The target is a bacterial DUF2132 domain-containing protein, possibly just one domain of it.

Target sequence: MYNQDPQHGITLEKMLTDLVDHFGWEELARRIPIKCFSNDPSIKSSLTFLRRTPWARAQVEQLDARMRR

Starting nanobody, numbered sequentially along the chain like the target: QVQLVESGGGSVQAGGSLRLSCAASGRTSSLRAMAWFRQAPGKERENVAVIMLLFGNTYYAESVKGRFTISRDNAKNTVYLQMNSLKPEDTAVYYCAAFEWFDPNMGEPNDNSYWGQGTQVTVSS

Here is the predicted structure of the unmutated complex.
């Protein structure tokens, strides 16, 4: 079945929300060291940065994929 | 507070390989990532590869994926860029960078980033 991708249909916002729920902001910042995860973190500000920053978005996507397995 | 020293640049013919090294010294315990950037004449500095120092996750720009490999020597605070299958388009000054955090000004020196002086890589056809 070609639709067994653990991230099928999942938005960046959903990925980030689930990671924050799982790890909390402090642990997430330790794993992916971007300023918006450390300084006044919020879903909104983090999405803004991630949408503009391919390497950071890739780190979020990789971590989310590992979490869903 | 952190000093970065690059080495390994030079000239090579297309299809060839080079290995860049970046040694970090000083107060390195606060570093969370190291990266390679490059700047070709008349272009903005661009990220080439990143390695997260705690967990070893990597990132590569699409233009170098499959050809370049970033790695680190855990004992020496040294990061490498193995560049294979080099193309004339890879000609640039390559900069090592180290980060406590990444921010919107990524690619420019600031209070949470450290930069080497750059090493020239020239790929002739």
């Amino acid at each position: 079945m070609y639709n067994q991708d653990p991230q099928h249909g999942i938005t960046l916002e959903k990925m980030l929300t689930d990671l924050v729920d799982h790890f909390g902001w402090e642990e997430l910042a330790r794993r992916i060291p971007i300023k918006c995860f450390s300084n006044d973190p919020s879903i909104k500000s983090s999405l803004t940065f991630l949408r503009r920053t391919p390497w950071a978005r890739a780190q979020v996507e990789q971590l989310d994929a590992r979490m869903r397995r | 507070q952190v000093q970065l020293v690059e080495s390994g640049g030079g000239s090579v013919q297309a299809g060839g390989s080079l290995r860049l090294s970046c040694a970090a010294s000083g107060r390195t315990s606060s570093l969370r990532a190291m990266a390679w950037f490059r700047q070709a004449p008349g272009k903005e500095r661009e990220n080439v590869a990143v390695i997260m120092l705690l967990f070893g996750n990597t990132y590569y720009a699409e233009s170098v994926k499959g050809r370049f490999t970033i790695s680190r020597d855990n004992a020496k605070n040294t990061v490498y860029l193995q560049m294979n299958s080099l193309k004339p388009e890879d000609t640039a000054v390559y900069y090592c960078a180290a980060f406590e955090w990444f921010d919107p000004n990524m690619g420019e020196p600031n209070d949470n980033s450290y930069w080497g002086q750059g090493t020239q890589v020239t790929v002739s056809s």

All structures and binding outcomes here are computed by a model, and none is measured.

Do R32F and F102M together hurt or help the nanobody's binding? They are predicted to hurt it. In the starting design, our first parent, R32 in CDR1 rests against the target's P33, while F102 in CDR3 makes a backbone-to-backbone hydrogen bond with that proline and packs against the target's W55. The variant has no reliable modelled pose, so we cannot trace what becomes of these contacts, and the parent stays.

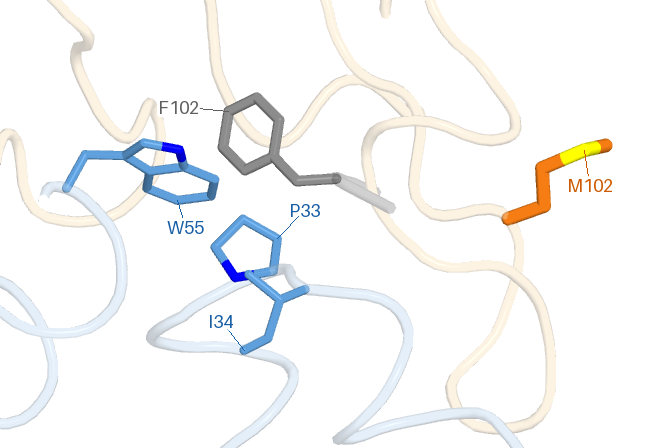
F102M near the target's P33, I34 and W55, with the variant laid onto the parent's pose, the old side chain in gray, the new in orange and target residues in blue. Only one of the repeated predictions is pictured each time, with dashes for its possible hydrogen bonds; a bond that most other predictions lack is treated as absent in the text.

Is F102M on its own expected to keep, gain or lose binding? It is likely to gain. Methionine retains the backbone bond and the contact with the target's W55, and adds packing against P33 and I34. Nearby, the binder's W101 reaches the target's A29 and S38, and its P104 reaches F49, although its M52 loses touch with the target's W55. A flexible hydrophobic chain may settle here more easily than a rigid ring. This variant becomes the parent, and its result points to R32F as the cause of the earlier loss.

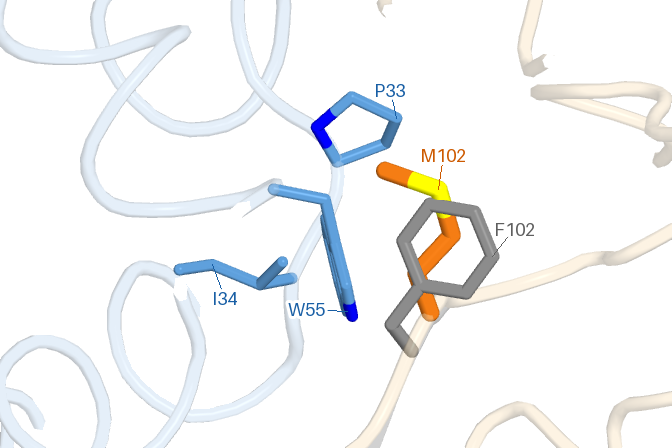
F102M with the target's P33, I34 and W55.

Does adding M102L and D103W make a stronger binder? No, it is predicted to be weaker. Leucine keeps the backbone bond and still meets the target's W55, but gives up methionine's packing against P33 and I34. The binder's D103 only grazed the target, and the tryptophan replacing it lies against K35, while the binder's W101 loses A29. Branched leucine may fit less well, though we cannot separate the two substitutions. Neither is kept.

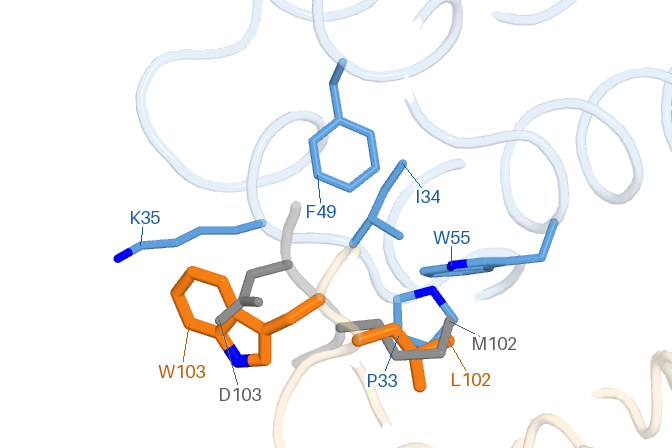
M102L and D103W with the target's P33, I34, K35, F49 and W55.

What about L54A with F55W, in CDR2: do they hurt or help? They help greatly, according to the prediction. The binder's L54 lay against the target's R30, and its F55 against R30 and R31. Alanine now touches both arginines, while tryptophan hydrogen-bonds to the backbone of R31 and packs against R31, Q62, L63 and R66. The binder's N57 also gains a hydrogen bond to Q62, though its M102 loses I34. Tryptophan offers a broader ring and an NH donor that phenylalanine lacks, and a small neighbour may give it room. The pair shares the credit and passes into the new parent.

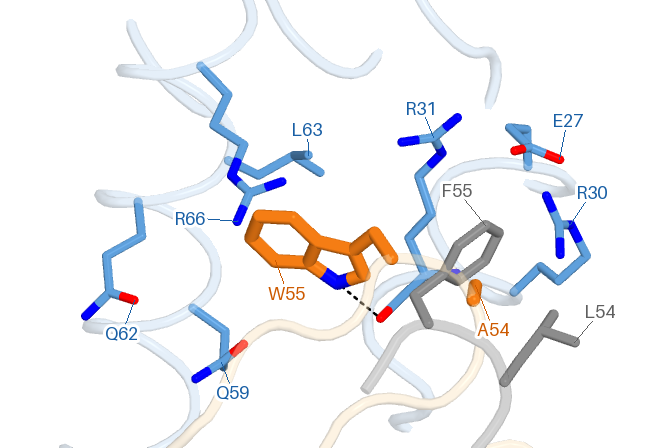
L54A and F55W with target residues including R30, R31, Q62, L63 and R66.

Should we expect the M52I, A54L variant to keep, gain or lose binding? It is likely to lose. The binder's M52 spans the target's P33, W55 and Q59, whereas isoleucine reaches only P33, and leucine at 54 scarcely brushes R30. The binder's W55 moves its hydrogen bond from the backbone of R31 to that of R30 and leaves Q62 and L63. The loop appears to sit differently, and we keep the parent.

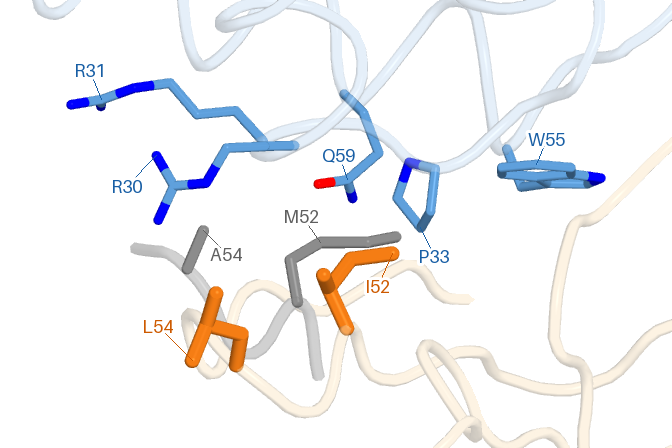
M52I and A54L with the target's R30, R31, P33, W55 and Q59.

Is the R32N, N57S variant a stronger binder? No, it is modelled as weaker. Asparagine at 32 still touches the target's P33. Serine at 57 preserves the hydrogen bonds to Q59 and Q62 but not the packing against them. The binder's T58 gains a backbone hydrogen bond to Q62, and its A54 loses R31. These modest changes do not reveal which substitution is costly, and the variant is set aside.

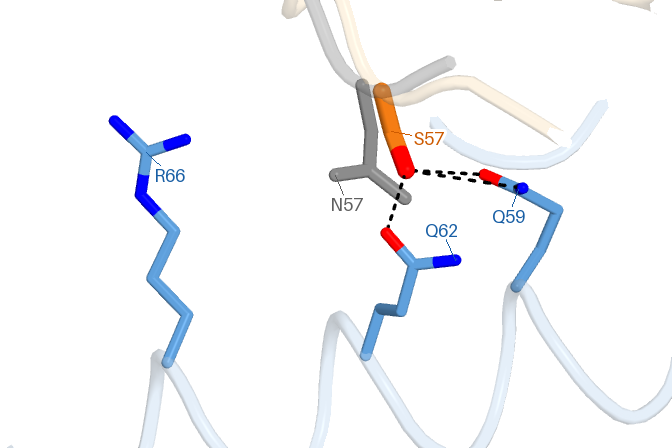
N57S with the target's Q59, Q62 and R66.

Does M52I alone hurt or help? It is predicted to hurt badly. Again isoleucine holds on to the target's P33 and lets go of its W55 and Q59. The neighbours suffer too, with the binder's A54, W55 and N57 losing their packing against R31, Q62 and Q59 respectively. A shorter side chain, branched next to the backbone, probably cannot bridge the patch that methionine covers. The parent keeps M52.

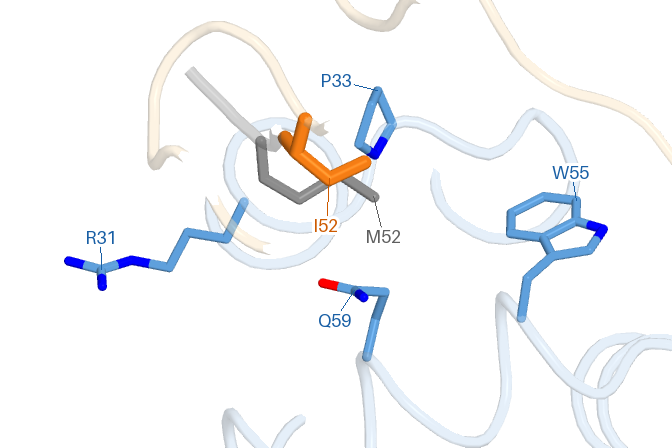
M52I with the target's R31, P33, W55 and Q59.

Will N57Q with D103I keep, gain or lose binding? A large loss is expected. The binder's N57 hydrogen-bonds to the target's Q59 and Q62, while the longer glutamine bonds to Q62 and R66, abandoning Q59. The binder's A54 also loses R31, and its W55 loses Q62. Position 103 only skims the target before and after, so the contacts cast suspicion on glutamine without proving the case. Both substitutions are dropped.

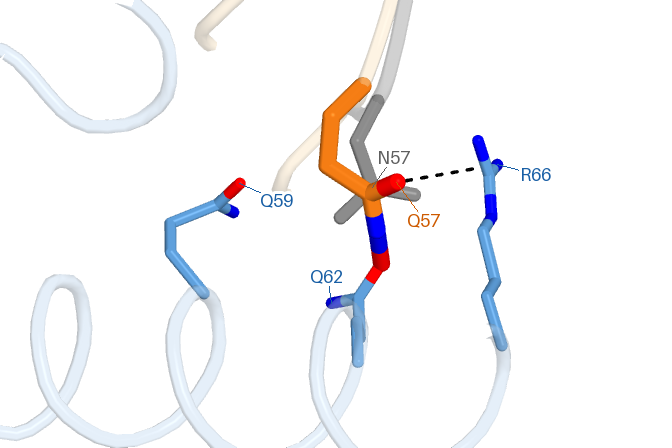
N57Q with the target's Q59, Q62 and R66.

Is the A54E, W101E variant a stronger binder? No, it is predicted to be far weaker. Acidic residues might seem suited to the target's R30, R31 and K35, but glutamate at 54 finds no lasting contact. The binder's W101 covered A29, P33, I34, K35 and S38, and its replacement loses the first two while hydrogen-bonding to S38. Despite new backbone bonds from the binder's T58 and M102, its W55 comes away from Q62, L63 and R66. Charge seems a poor exchange for close packing here, and the parent stands.

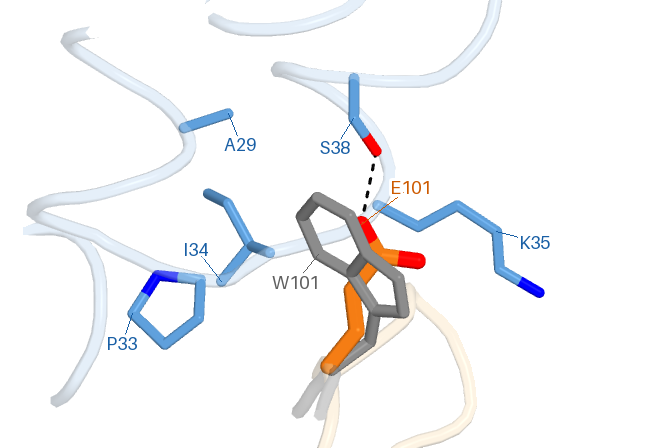
W101E with the target's A29, P33, I34, K35 and S38.

Does M106N, further along CDR3, hurt or help? The model says it hurts severely. The binder's M106 lies against the target's W55, and with asparagine no dependable pose emerges. A short polar amide is plausibly a poor cover for an aromatic ring, although we have no new contacts to confirm that. Methionine stays.

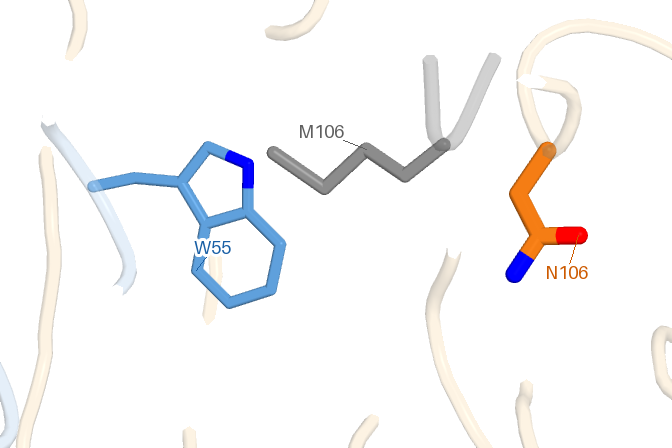
M106N beside the target's W55, with the variant laid onto the parent's pose.

Are M52I and W55T in the binder expected to keep, gain or lose binding? They are likely to lose it. Isoleucine once more touches only the target's P33. Threonine retains R31 packing but lacks tryptophan's hydrogen bond and its reach to Q62, L63 and R66, and the binder's N57 parts from Q59. The predicted loss is milder than with M52I alone, which the contacts do not explain. The parent is unchanged.

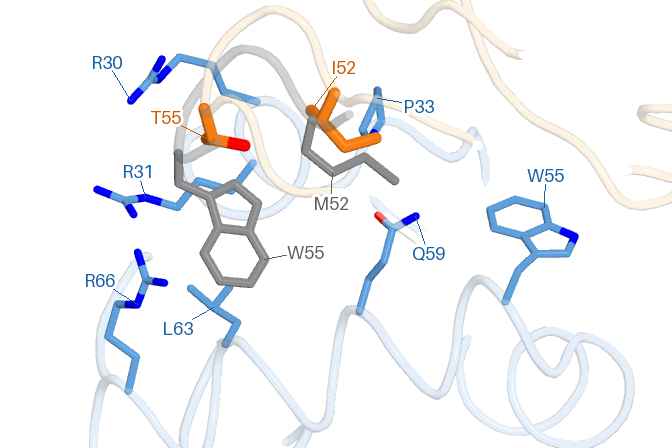
M52I and W55T with target residues including R31, P33, W55, Q59, L63 and R66.

Does N57W make a stronger binder? No, a much weaker one in the prediction. Asparagine both bonds to and packs against the target's Q59 and Q62, while the tryptophan variant cannot be placed with confidence. A bulky ring may crowd this polar site and disrupt its hydrogen bonds, so N57 remains.

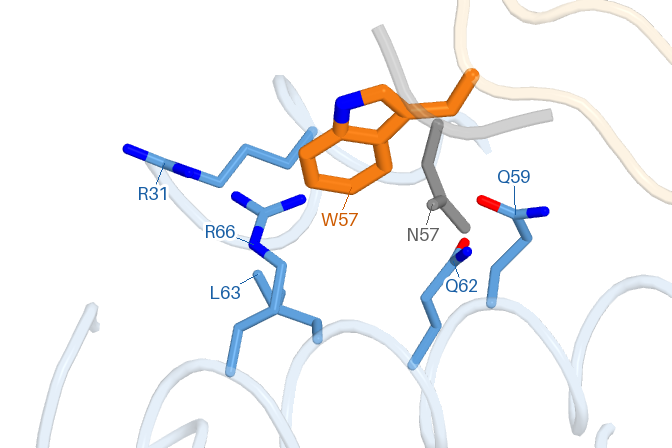
N57W with the target's R31, Q59, Q62, L63 and R66.

Do R32W and W55F in the binder hurt or help? They are computed to hurt a great deal. The parent has R32 against the target's P33 and its own W55 anchored between R31 and the helix bearing Q62, L63 and R66, but the variant has no trustworthy pose. Phenylalanine cannot donate tryptophan's hydrogen bond, and this is also the second aromatic at 32 to accompany an uncertain pose. Either could be responsible, and neither is carried forward.

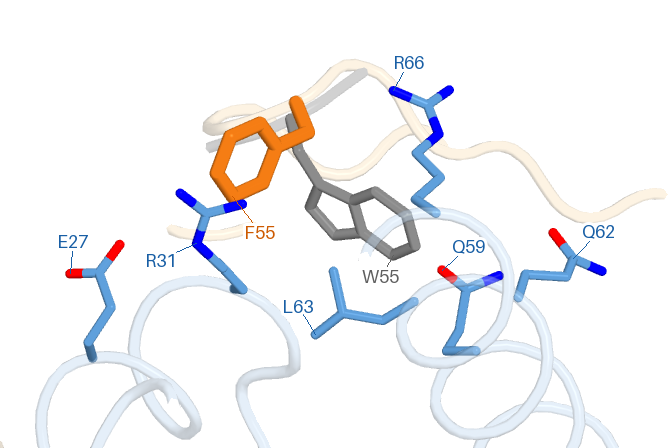
W55F with target residues including R31, Q62, L63 and R66, with the variant laid onto the parent's pose.

Is N57V expected to keep, gain or lose binding? It is likely to lose heavily, and the model settles on no convincing pose. Valine is close to asparagine in size, but its side chain cannot hydrogen-bond to the target's Q59 and Q62. This suggests that polarity matters here as well as size. We stay with the parent.

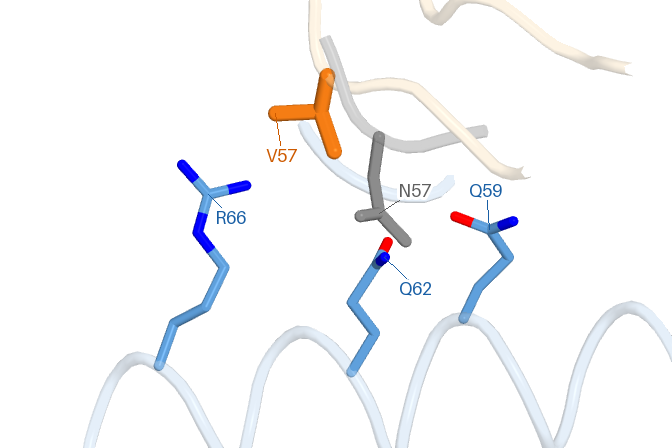
N57V with the target's Q59, Q62 and R66.

Is the A54N variant a stronger binder? No, it is expected to be far weaker. Asparagine trades alanine's packing against the target's R30 and R31 for a hydrogen bond to the backbone of R30. The binder's Y59 picks up the target's P54, but its W55 loses Q62, and its N57 stops packing against Q59 and Q62. The larger residue probably nudges the loop out of place, at a cost one new bond cannot repay. Alanine is retained.

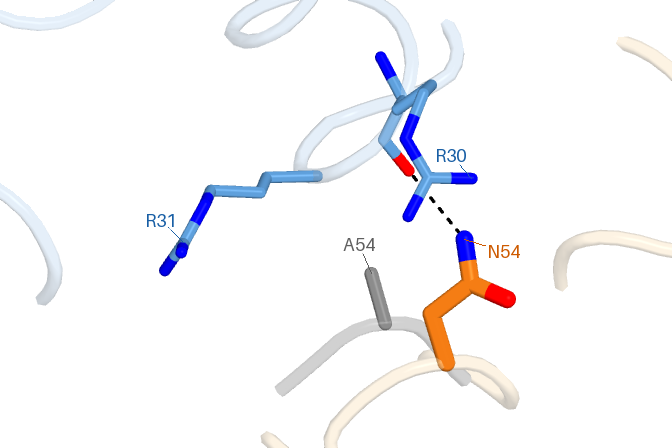
A54N with the target's R30 and R31.

Do M52F and N57S together hurt or help? They are predicted to help. Phenylalanine covers the target's P33, W55 and Q59, as methionine did and isoleucine could not. Serine gives up asparagine's packing but keeps both hydrogen bonds to the glutamines. New backbone hydrogen bonds link the binder's W55 to the target's R66 and the binder's P104 to the target's W55, while the one from T58 to Q59 disappears. A flat ring may suit the proline and tryptophan surface, but neither substitution is tested alone, and N57S earlier belonged to a losing pair. Both are kept.

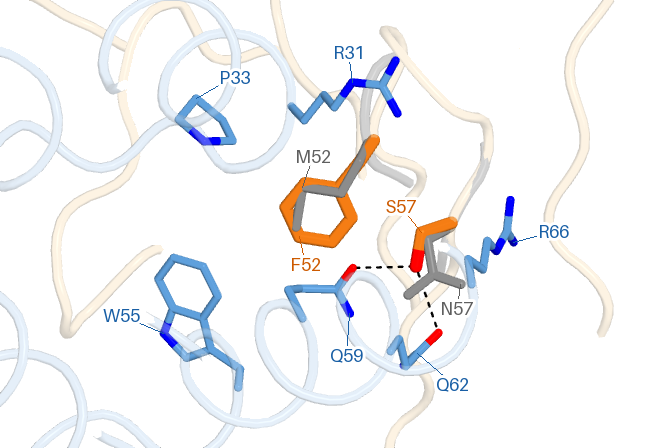
M52F and N57S with the target's R31, P33, W55, Q59, Q62 and R66.

This last variant is the best overall. It carries M52F, L54A, F55W, N57S and F102M, has a confidently modelled interface, and is predicted to bind far better than the starting nanobody.

Final sequence: QVQLVESGGGSVQAGGSLRLSCAASGRTSSLRAMAWFRQAPGKERENVAVIFLAWGSTYYAESVKGRFTISRDNAKNTVYLQMNSLKPEDTAVYYCAAFEWMDPNMGEPNDNSYWGQGTQVTVSS

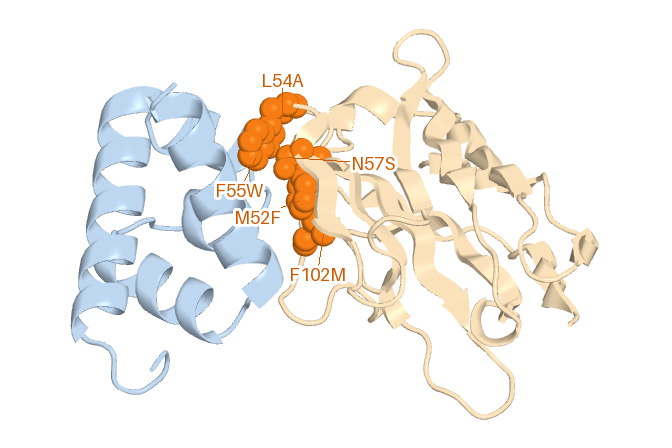
The whole final complex, with the target in pale blue, the binder in pale orange and the side chains that differ from the start as orange spheres.

What, then, does this target want from a binder? Around its P33 and W55, the predictions favor hydrophobic side chains with enough reach: phenylalanine or methionine at binder position 52, and methionine at 102 and 106, with the backbone of 102 bonded to P33. They favor keeping R32 beside that proline and W101 across the target's stretch from A29 to S38. Against the target's R30, R31 and the helix from Q59 to R66, they favor a small alanine at binder position 54, tryptophan at 55, and a short hydrogen-bonding residue, serine or asparagine, at 57.

The predictions most clearly disfavor isoleucine at binder position 52, asparagine at 54 or 106, and tryptophan or valine at 57. On evidence from paired substitutions, they also argue against aromatics at 32, smaller residues at 55, and glutamates at 54 and 101, however inviting the target's positive charges look.